Changing a nanobody against an F5/8 type C domain

The target is an F5/8 type C domain-containing protein from Halobacteria: MTRSVHTDEKTVDVTQSGVIDGTELEISKQELVALRTTENDAVTGDPEITLQASIDGTNWMDVATATGLELEILKEVPDPKVRATVSATASAGTLTLWISAL

The starting nanobody, numbered sequentially along its chain, is the first reference: QVQLVESGGGLVQAGGSLRLSCTASGRGIKIFLMAWFRQAPGKEREFLATVLWRKGTTYYMDSVKGRFTISRDKGKNTVYLQMDSLKPEDTAVYYCTAEVQESPVQFYWGQGTQVTVSS

Folding the sequences together gives this model.
């Protein structure tokens, strides 16, 4: 069977930039990474979420970026590690975020 | 629990078309995505295409891009795979999967439907 890999859902404070704790995911041989968000606490502004990938866990590259509150990012990632960041902040609110790989 | 039922497989001549369907049944299910895989005898299961449920964003592997079309009907919790220009190498058991918003997130799989493409 195809191995599924996912994070637990994460509440994201979109007023703070940087790595979203608990979103680092070890993937291998997966075809795709899916990142999805929904609004949790009401957001004021246009936050930006960036999916990053890394070969070594130290050097991270941006591989997909989206703005909005109900995001759907779908990106083929050959690297073994992914994580999410808040790459542009809002003035208030939170999102709920999920990452999975197929 | 969530159950997936594939249908629409069968025997078709090369160059022909088939449409597969897969329906997710269950109460109050919230689908993240549905996807199609296939497995030919003696080979590993191969990802083909996916559709993200809320907005309908799609992705296709190069081997099927341009020939296969994935789509969904949100009201019926159903994903489709329209397969055109079929080749003998498309012969396989086709499986659908659904990623469901549960705690934790769960993937469900159907039992598969056979597609056989003759030359």
């Amino acid at each position: 069977m195809t191995r599924s890999v996912h994070t637990d859902e994460k509440t994201v404070d979109v007023t703070q930039s940087g790595v979203i704790d608990g979103t680092e995911l070890e993937i291998s041989k997966q075809e795709l990474v899916a990142l999805r968000t929904t609004e949790n606490d009401a957001v004021t502004g246009d936050p930006e979420i960036t999916l990053q990938a890394s070969i070594d866990g130290t050097n991270w590259m941006d591989v997909a970026t989206a703005t909005g509150l109900e995001l759907e990012i779908l990106k083929e990632v050959p690297d073994p590690k992914v994580r999410a960041t808040v790459s542009a902040t809002a003035s208030a609110g939170t999102l709920t975020l999920w990452i999975s790989a197929l | 629990q969530v159950q997936l039922v594939e249908s629409g497989g069968g025997l078709v001549q090369a160059g022909g078309s088939l449409r597969l369907s897969c329906t997710a049944s269950g109460r109050g299910i919230k689908i993240f995505l549905m996807a199609w895989f296939r497995q030919a005898p003696g080979k590993e299961r191969e990802f083909l295409a996916t559709v993200l449920w809320r907005k309908g964003t799609t992705y296709y592997m190069d081997s099927v891009k341009g020939r296969f079309t994935i789509s969904r009907d949100k009201g019926k919790n159903t994903v489709y795979l329209q397969m055109d220009s079929l080749k003998p190498e498309d012969t396989a058991v086709y499986y659908c999967t659904a990623e469901v918003q549960e705690s934790p997130v769960q993937f469900y799989w159907g039992q598969g439907t056979q597609v056989t493409v003759s030359s």

All structures and binding effects here are predicted by computer, not measured in a laboratory.

Problem: Is the I31Y+L33Y mutant worth synthesizing for tighter predicted binding?

Solution: No, it is predicted to bind worse. In CDR1, Ile31 has no steady partner, and Tyr31 only grazes target Arg36. Tyr33 rests on target Leu102 as Leu33 does, but binder Phe107 loses that leucine, perhaps crowded out by the larger ring. The reference stays.

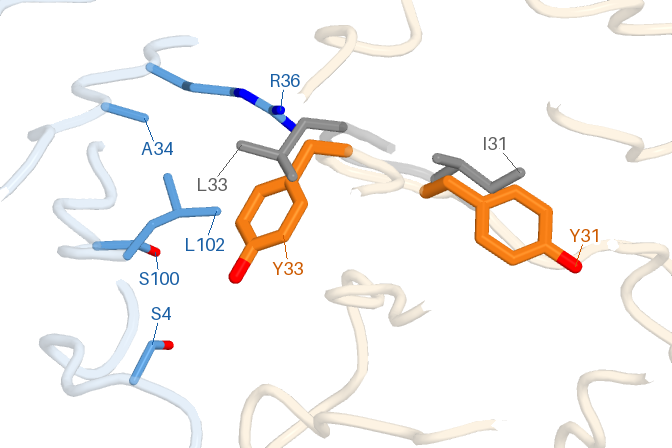
I31Y+L33Y near target Arg36 and Leu102, with old side chains gray, new ones orange and target residues blue. Throughout, dashed lines are the polar contacts of just the one model drawn; the discussion ignores those that don't recur across predictions.

Problem: If the binder carried T50S+K55S, would its predicted binding get stronger?

Solution: No, it is predicted to weaken sharply, with no reliable pose. In CDR2, Thr50 packs against target Leu74 and Leu102, while Lys55 lies along target Glu72 and hydrogen-bonds to the backbone there and at Glu70. Serine lacks threonine's methyl and lysine's reach, and either loss could matter. Both changes are dropped.

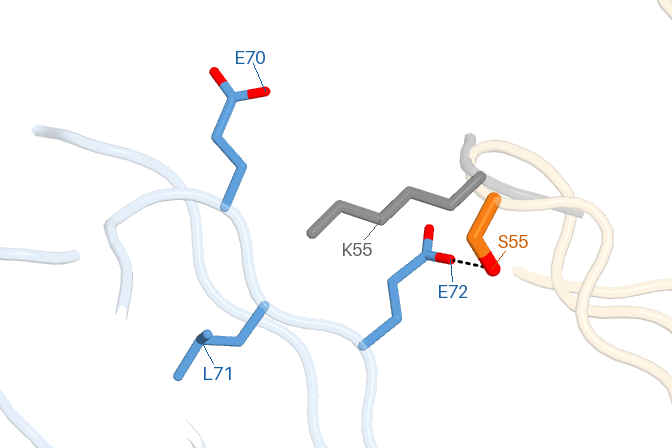
K55S beside target Glu70, Leu71 and Glu72.

Problem: Should I expect V105N+F107S to boost binding?

Solution: No, expect a decline. In CDR3, Val105 packs on target His6 and forms a backbone hydrogen bond with it, while Phe107 covers target Ser4 and Leu102. Asn105 merely brushes target Thr7 and Asp8, and Ser107 finds no lasting partner. Trading nonpolar surface for small polar groups probably costs burial. The reference stands.

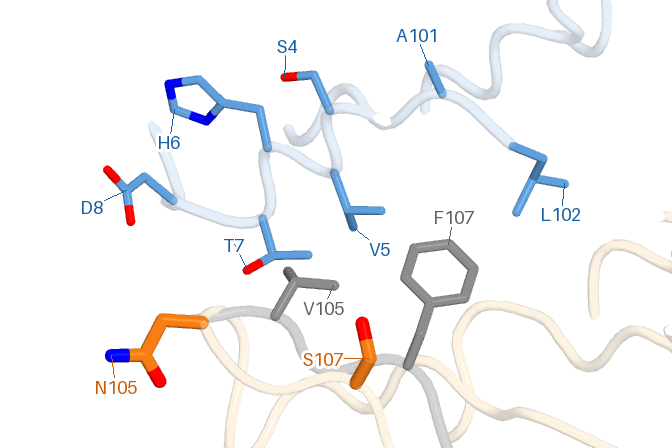
V105N+F107S with target Ser4, His6, Thr7, Asp8 and Leu102.

Problem: Is T50D+Y59H worth making for tighter predicted binding?

Solution: No, predicted binding is far worse, and the complex cannot be confidently modelled. In CDR2, Tyr59 lies across target Leu32, Leu74 and Glu76, hydrogen-bonding to the last. Histidine offers a smaller, more polar ring, and Asp50 would put a charge where Thr50 meets the target's leucines. Neither is kept.

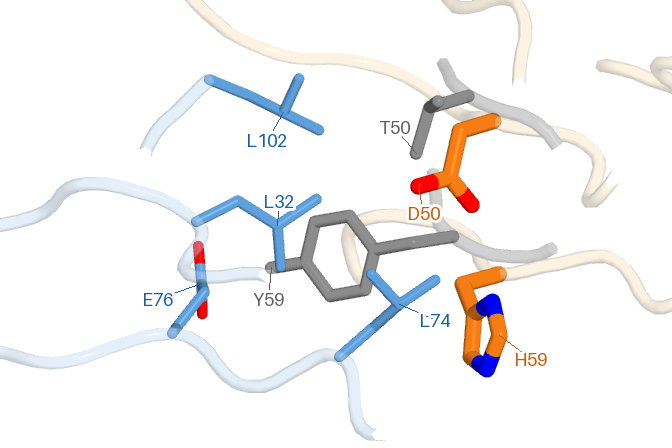
T50D+Y59H with target Leu32, Leu74, Glu76 and Leu102.

Problem: Would Q101D+V105G strengthen predicted binding?

Solution: No, it is predicted to weaken instead. In CDR3, Gln101 only skims target Trp98, whereas Asp101 forms a salt bridge with target Arg36. However, Gly105 gives up valine's hold on target His6, and binder Phe32 leaves target Trp98. The new charge pair apparently cannot repay the lost packing, so the reference stays.

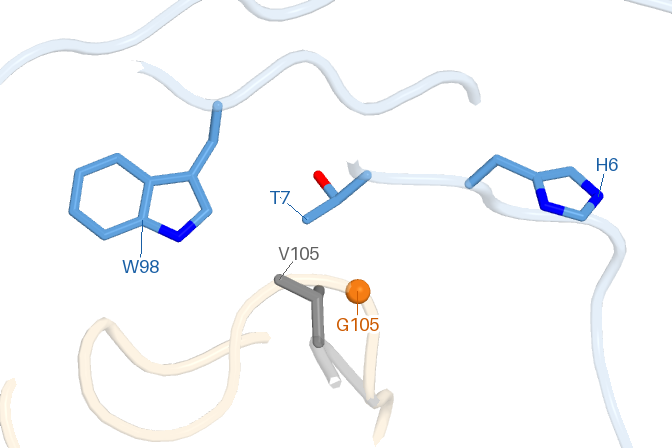
V105G near target His6, Thr7 and Trp98.

Problem: Should I expect a binding boost from Q101R+V105P?

Solution: Yes, a boost is predicted. Arg101 packs against target Trp98, which glutamine only skimmed. Pro105 trades valine's contacts with target His6 for packing on target Thr7 and Trp98. Arginine's flat, charged end and proline's ring both suit an aromatic face, so either could be responsible. This mutant becomes the reference.

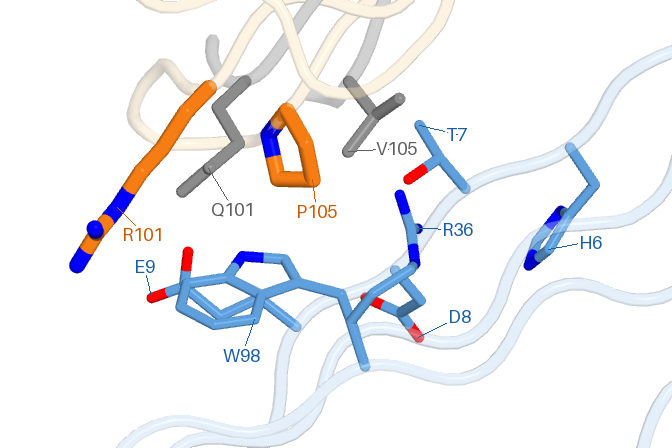
Q101R+V105P with target His6, Thr7 and Trp98.

Problem: Is R54N+Y59K worth synthesizing if my goal is tighter predicted binding?

Solution: No, it is computed to bind worse. In CDR2, Arg54 forms salt bridges with target Glu70 and Glu72, which short, neutral Asn54 cannot replace. Lys59 packs on target Leu32, Leu74 and Glu76 but lacks tyrosine's hydrogen bond to Glu76, and it forms no salt bridge. The reference is unchanged.

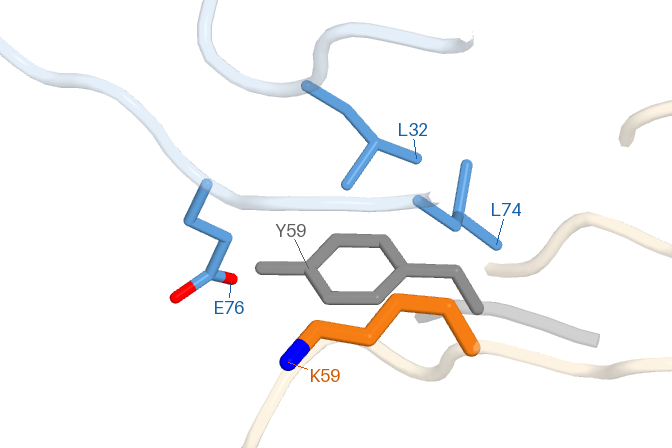
Y59K with target Leu32, Leu74 and Glu76.

Problem: If the binder carried R54K+F107N, would its predicted binding get stronger?

Solution: No, the prediction is weaker binding. Lys54 keeps the salt bridge to target Glu70, but bonds to Glu72 only through the backbone. Phe107 spans target Val5, His6, Thr7 and Leu102, whereas Asn107 touches Ser4 and hydrogen-bonds to His6. That bond may be poor compensation for an aromatic ring. Both changes are dropped.

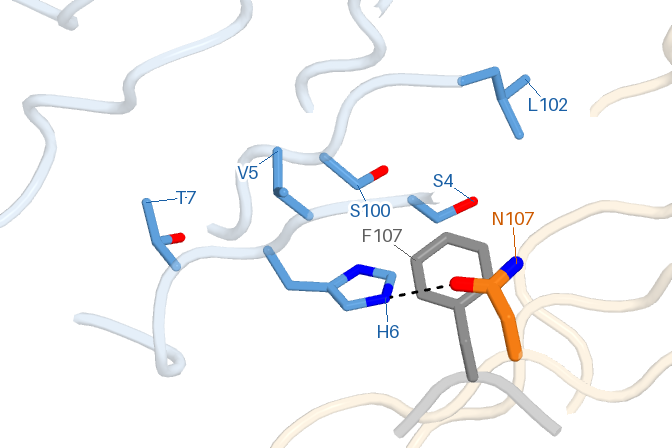
F107N with target Ser4, Val5, His6, Thr7 and Leu102.

Problem: Should I expect F32N+Y59F to boost binding?

Solution: Yes, expect a boost. In CDR1, Asn32 keeps phenylalanine's contact with target Trp98 but releases Arg36. Phe59 still packs on target Leu32 and Glu76, without tyrosine's hydrogen bond. Neither gains a partner, so the benefit may come from elsewhere: binder Lys55 now hydrogen-bonds to target Glu70's backbone, binder Thr57 to target Glu72, and binder Met61 packs on target Glu31. This is the new reference.

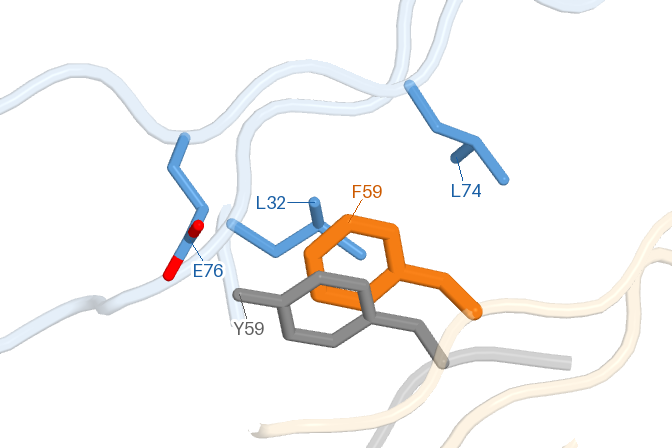
Y59F with target Leu32, Leu74 and Glu76.

Problem: Is the L52F+F59G mutant worth making for tighter predicted binding?

Solution: No, it is predicted to bind far worse. In CDR2, Phe52 keeps leucine's contacts with target Glu72 and Leu74 and adds Ala34, Arg36 and Ile73. Gly59 abandons target Leu32 and Glu76, and binder Leu33 slips off target Leu102. Extra bulk at one site and a gap at another may unseat the binder. The reference stays.

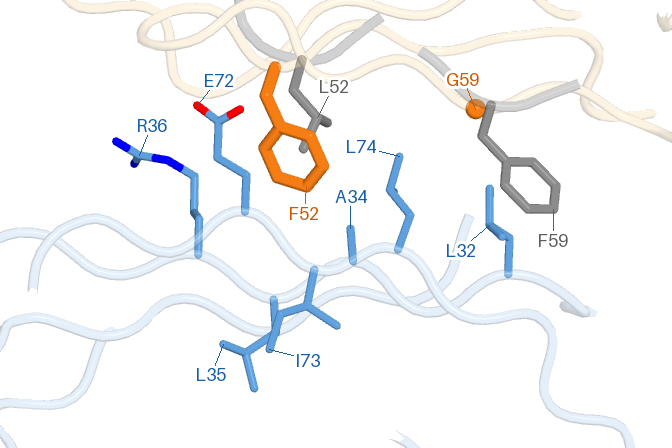
L52F+F59G with target Leu32, Ala34, Arg36, Glu72, Ile73 and Leu74.

Problem: Would L33T+P104K make predicted binding stronger?

Solution: No, it is predicted to weaken greatly, leaving no dependable pose. Leu33 sits on target Leu102, and Pro104 in CDR3 on target His6 and Asp8. Threonine is shorter and more polar than leucine, and lysine removes proline's restraint on the loop. Either could explain the result, and neither is kept.

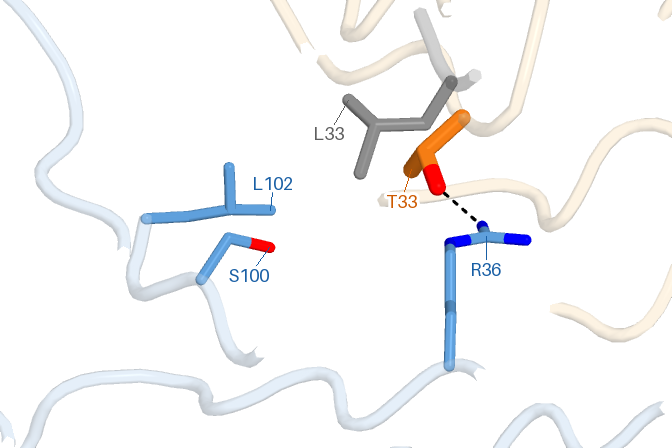
L33T near target Arg36, Ser100 and Leu102.

Problem: Should I expect T57I+P105R to improve binding?

Solution: No, a decline is predicted. In CDR2, Ile57 lacks the hydroxyl that bonds Thr57 to target Glu72. Pro105 here packs on target Glu9 and Trp98 and makes a backbone hydrogen bond with His6, but Arg105 settles on nothing. Binder Arg101 also loses its salt bridge to target Glu9. The reference stands.

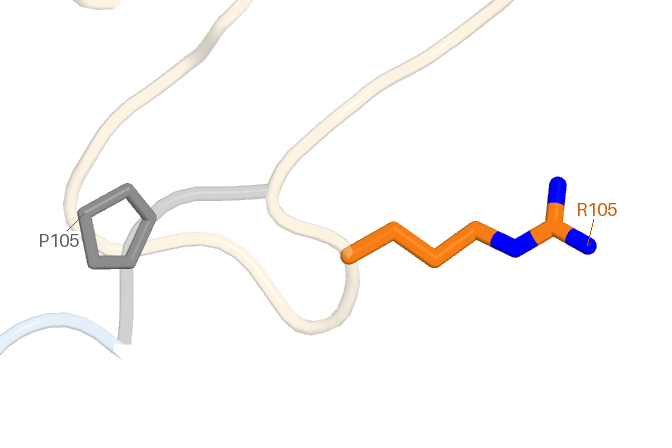
P105R, with the old binder laid onto the new pose and no target residue close enough to draw.

Problem: Is L33D+R54K worth synthesizing for tighter predicted binding?

Solution: No, predicted binding is much worse. Asp33 exchanges leucine's packing on target Leu102 for salt bridges with target Arg3 and Arg36, and binder Phe37 also loses Leu102. Lys54 retains arginine's salt bridge with target Glu70, though not its packing. Charge pairs seem a poor substitute for covering the target's leucine. Both changes are dropped.

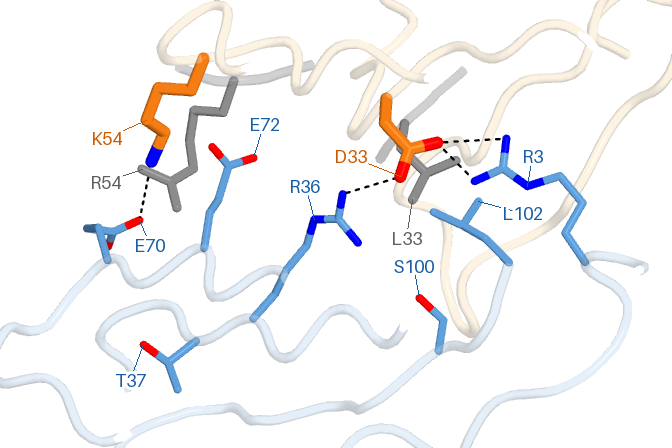
L33D+R54K with target Arg3, Arg36, Glu70 and Leu102.

Problem: If the binder carried N32F+R101D, would its predicted binding get stronger?

Solution: No, it is expected to weaken. Restored Phe32 adds target Arg36 to its contact with Trp98. Asp101, however, puts a negative charge near target Glu9, where Arg101 forms a salt bridge. Repulsion is a plausible cause, though the two changes are not separated. The reference stays.

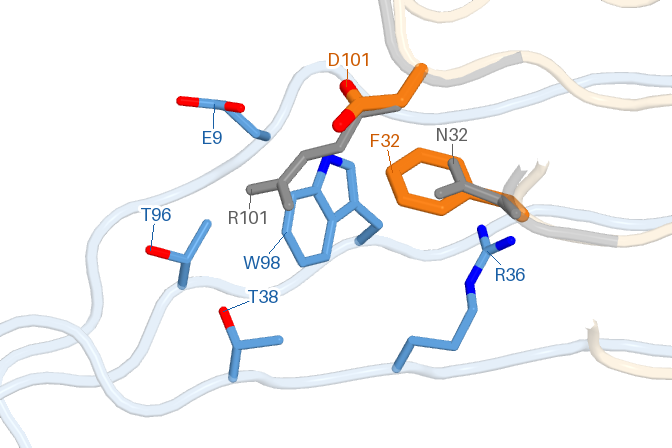
N32F+R101D with target Glu9, Arg36 and Trp98.

Problem: Should I expect L33M+E99Y to boost binding?

Solution: No, expect a steep decline, with no trustworthy pose. In CDR3, Glu99 forms a salt bridge with target Arg36 and hydrogen bonds with Trp98 and Ser100, a network that bulky, neutral tyrosine is unlikely to reproduce. Met33 stays nonpolar but may fit target Leu102 less well than Leu33 does. Neither is kept.

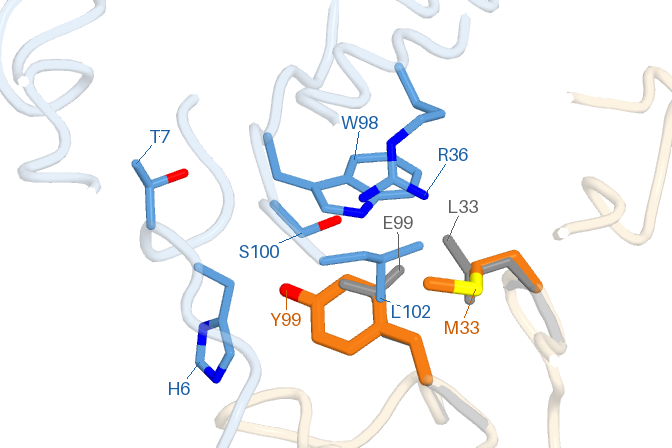
L33M+E99Y laid onto the reference pose, with target Arg36, Trp98, Ser100 and Leu102.

Problem: Is L52F+F59L worth making for tighter predicted binding?

Solution: No, it is computed to bind far worse. Phe52 again spreads onto target Ala34 and Ile73. Leu59 keeps target Leu32 but swaps Glu76 for Leu74, while framework Phe47 and CDR2 Thr50 lose target Leu102. An oversized residue 52 or the missing ring at 59 could explain both L52F results. The reference stands.

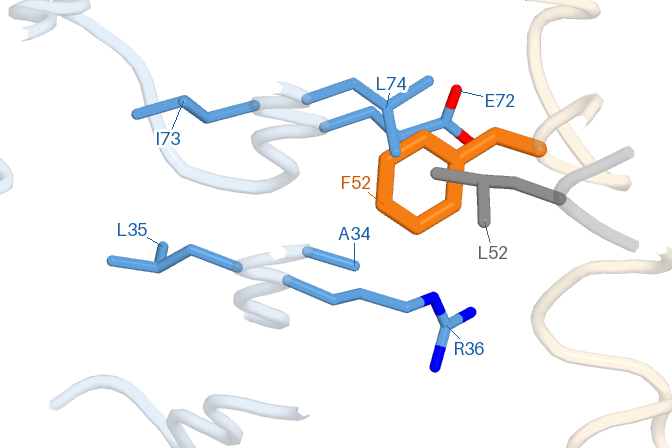
L52F with target Ala34, Glu72, Ile73 and Leu74.

Problem: Would R54T+R101K strengthen predicted binding?

Solution: No, weaker binding is predicted. Thr54 only grazes target Glu70, losing arginine's packing and salt bridge. Lys101 preserves the salt bridge with target Glu9, which points toward position 54 as the likelier cause. Both changes are dropped.

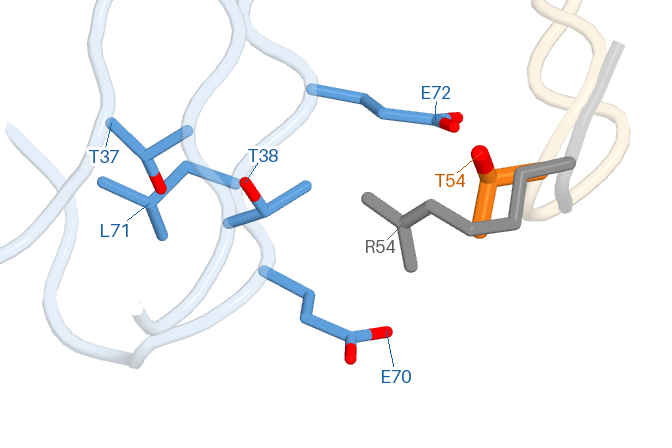
R54T near target Glu70 and Glu72.

Problem: Should I expect a binding boost from E99M+F107H?

Solution: No, expect a large decline, and the binder's placement becomes uncertain. Methionine cannot reproduce Glu99's polar bonds with target Arg36, Trp98 and Ser100. Histidine is smaller and more polar than Phe107, which covers target Ser4, His6, Ser100 and Leu102. The reference stays.

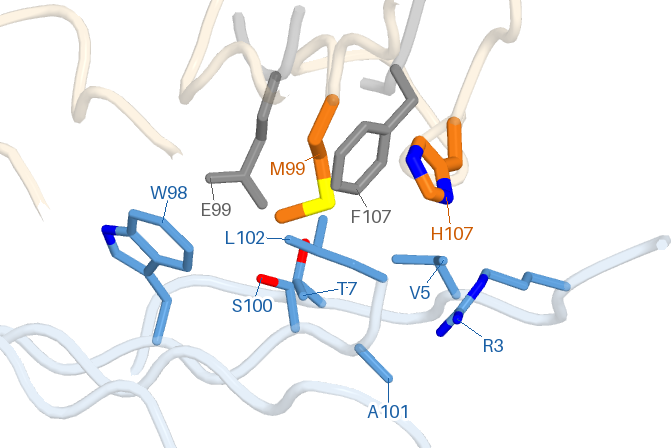
E99M+F107H with target Trp98, Ser100 and Leu102.

Problem: Is F59Y+P105L worth synthesizing if my goal is tighter predicted binding?

Solution: Yes, it is predicted to bind better. Tyr59 regains its hydrogen bond to target Glu76 and adds packing on Leu74. Leu105 keeps proline's backbone bond to target His6 and its contact with Trp98, and packs on His6 instead of Glu9. Binder Arg101 moves from target Glu9 to Trp98. Either change could account for the gain, and both are kept.

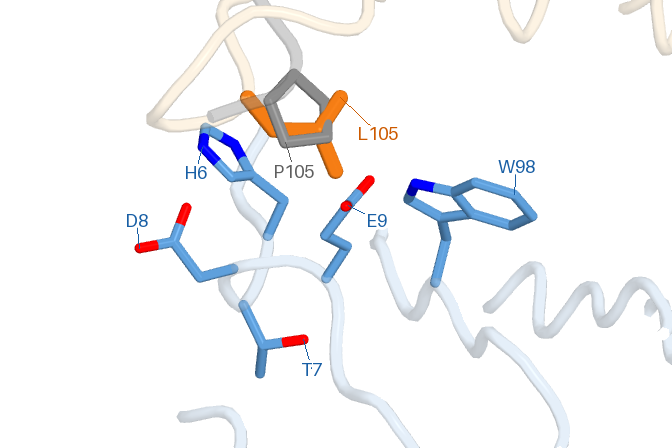
P105L with target His6, Glu9 and Trp98.

This mutant is the best design overall, with far better predicted binding than the start and a confidently modelled interface. It carries F32N+Q101R+V105L, with Tyr59 back in place: QVQLVESGGGLVQAGGSLRLSCTASGRGIKINLMAWFRQAPGKEREFLATVLWRKGTTYYMDSVKGRFTISRDKGKNTVYLQMDSLKPEDTAVYYCTAEVRESPLQFYWGQGTQVTVSS

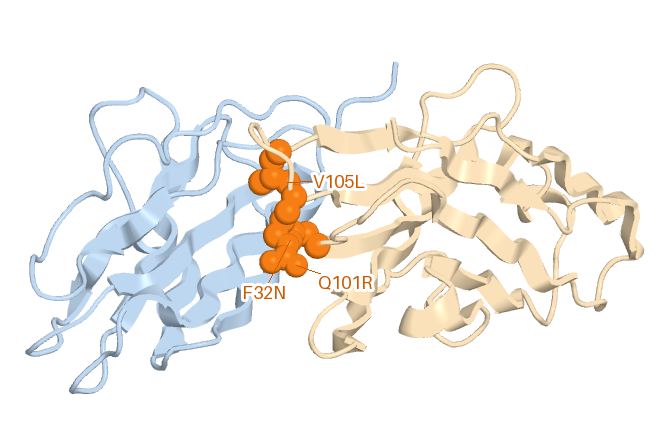
The final complex, with the target pale blue, the binder pale orange and side chains that differ from the start as orange spheres.

Because changes came in pairs, the preferences at single positions are inferences. The predictions favor nonpolar cover for the target's Leu32, Leu74 and Leu102, supplied by binder Leu33, Phe37, Phe47, Thr50, Leu52 and Phe107, with tyrosine or phenylalanine at 59. In CDR3, they favor a nonpolar residue such as leucine or proline at 105, near target His6 and Trp98, and arginine at 101, which can meet target Trp98 or Glu9. Asparagine can serve at binder position 32.

They also favor keeping the polar partners: binder Glu99 for target Arg36 and Ser100, and binder Arg54, Lys55 and Thr57 for target Glu70 and Glu72. They argue against replacing binder Leu33, Arg54 or Glu99, enlarging Leu52, shrinking the rings at 59 and 107, or placing aspartate at 50 or 101. Above all, they disfavor giving up nonpolar packing to gain a salt bridge.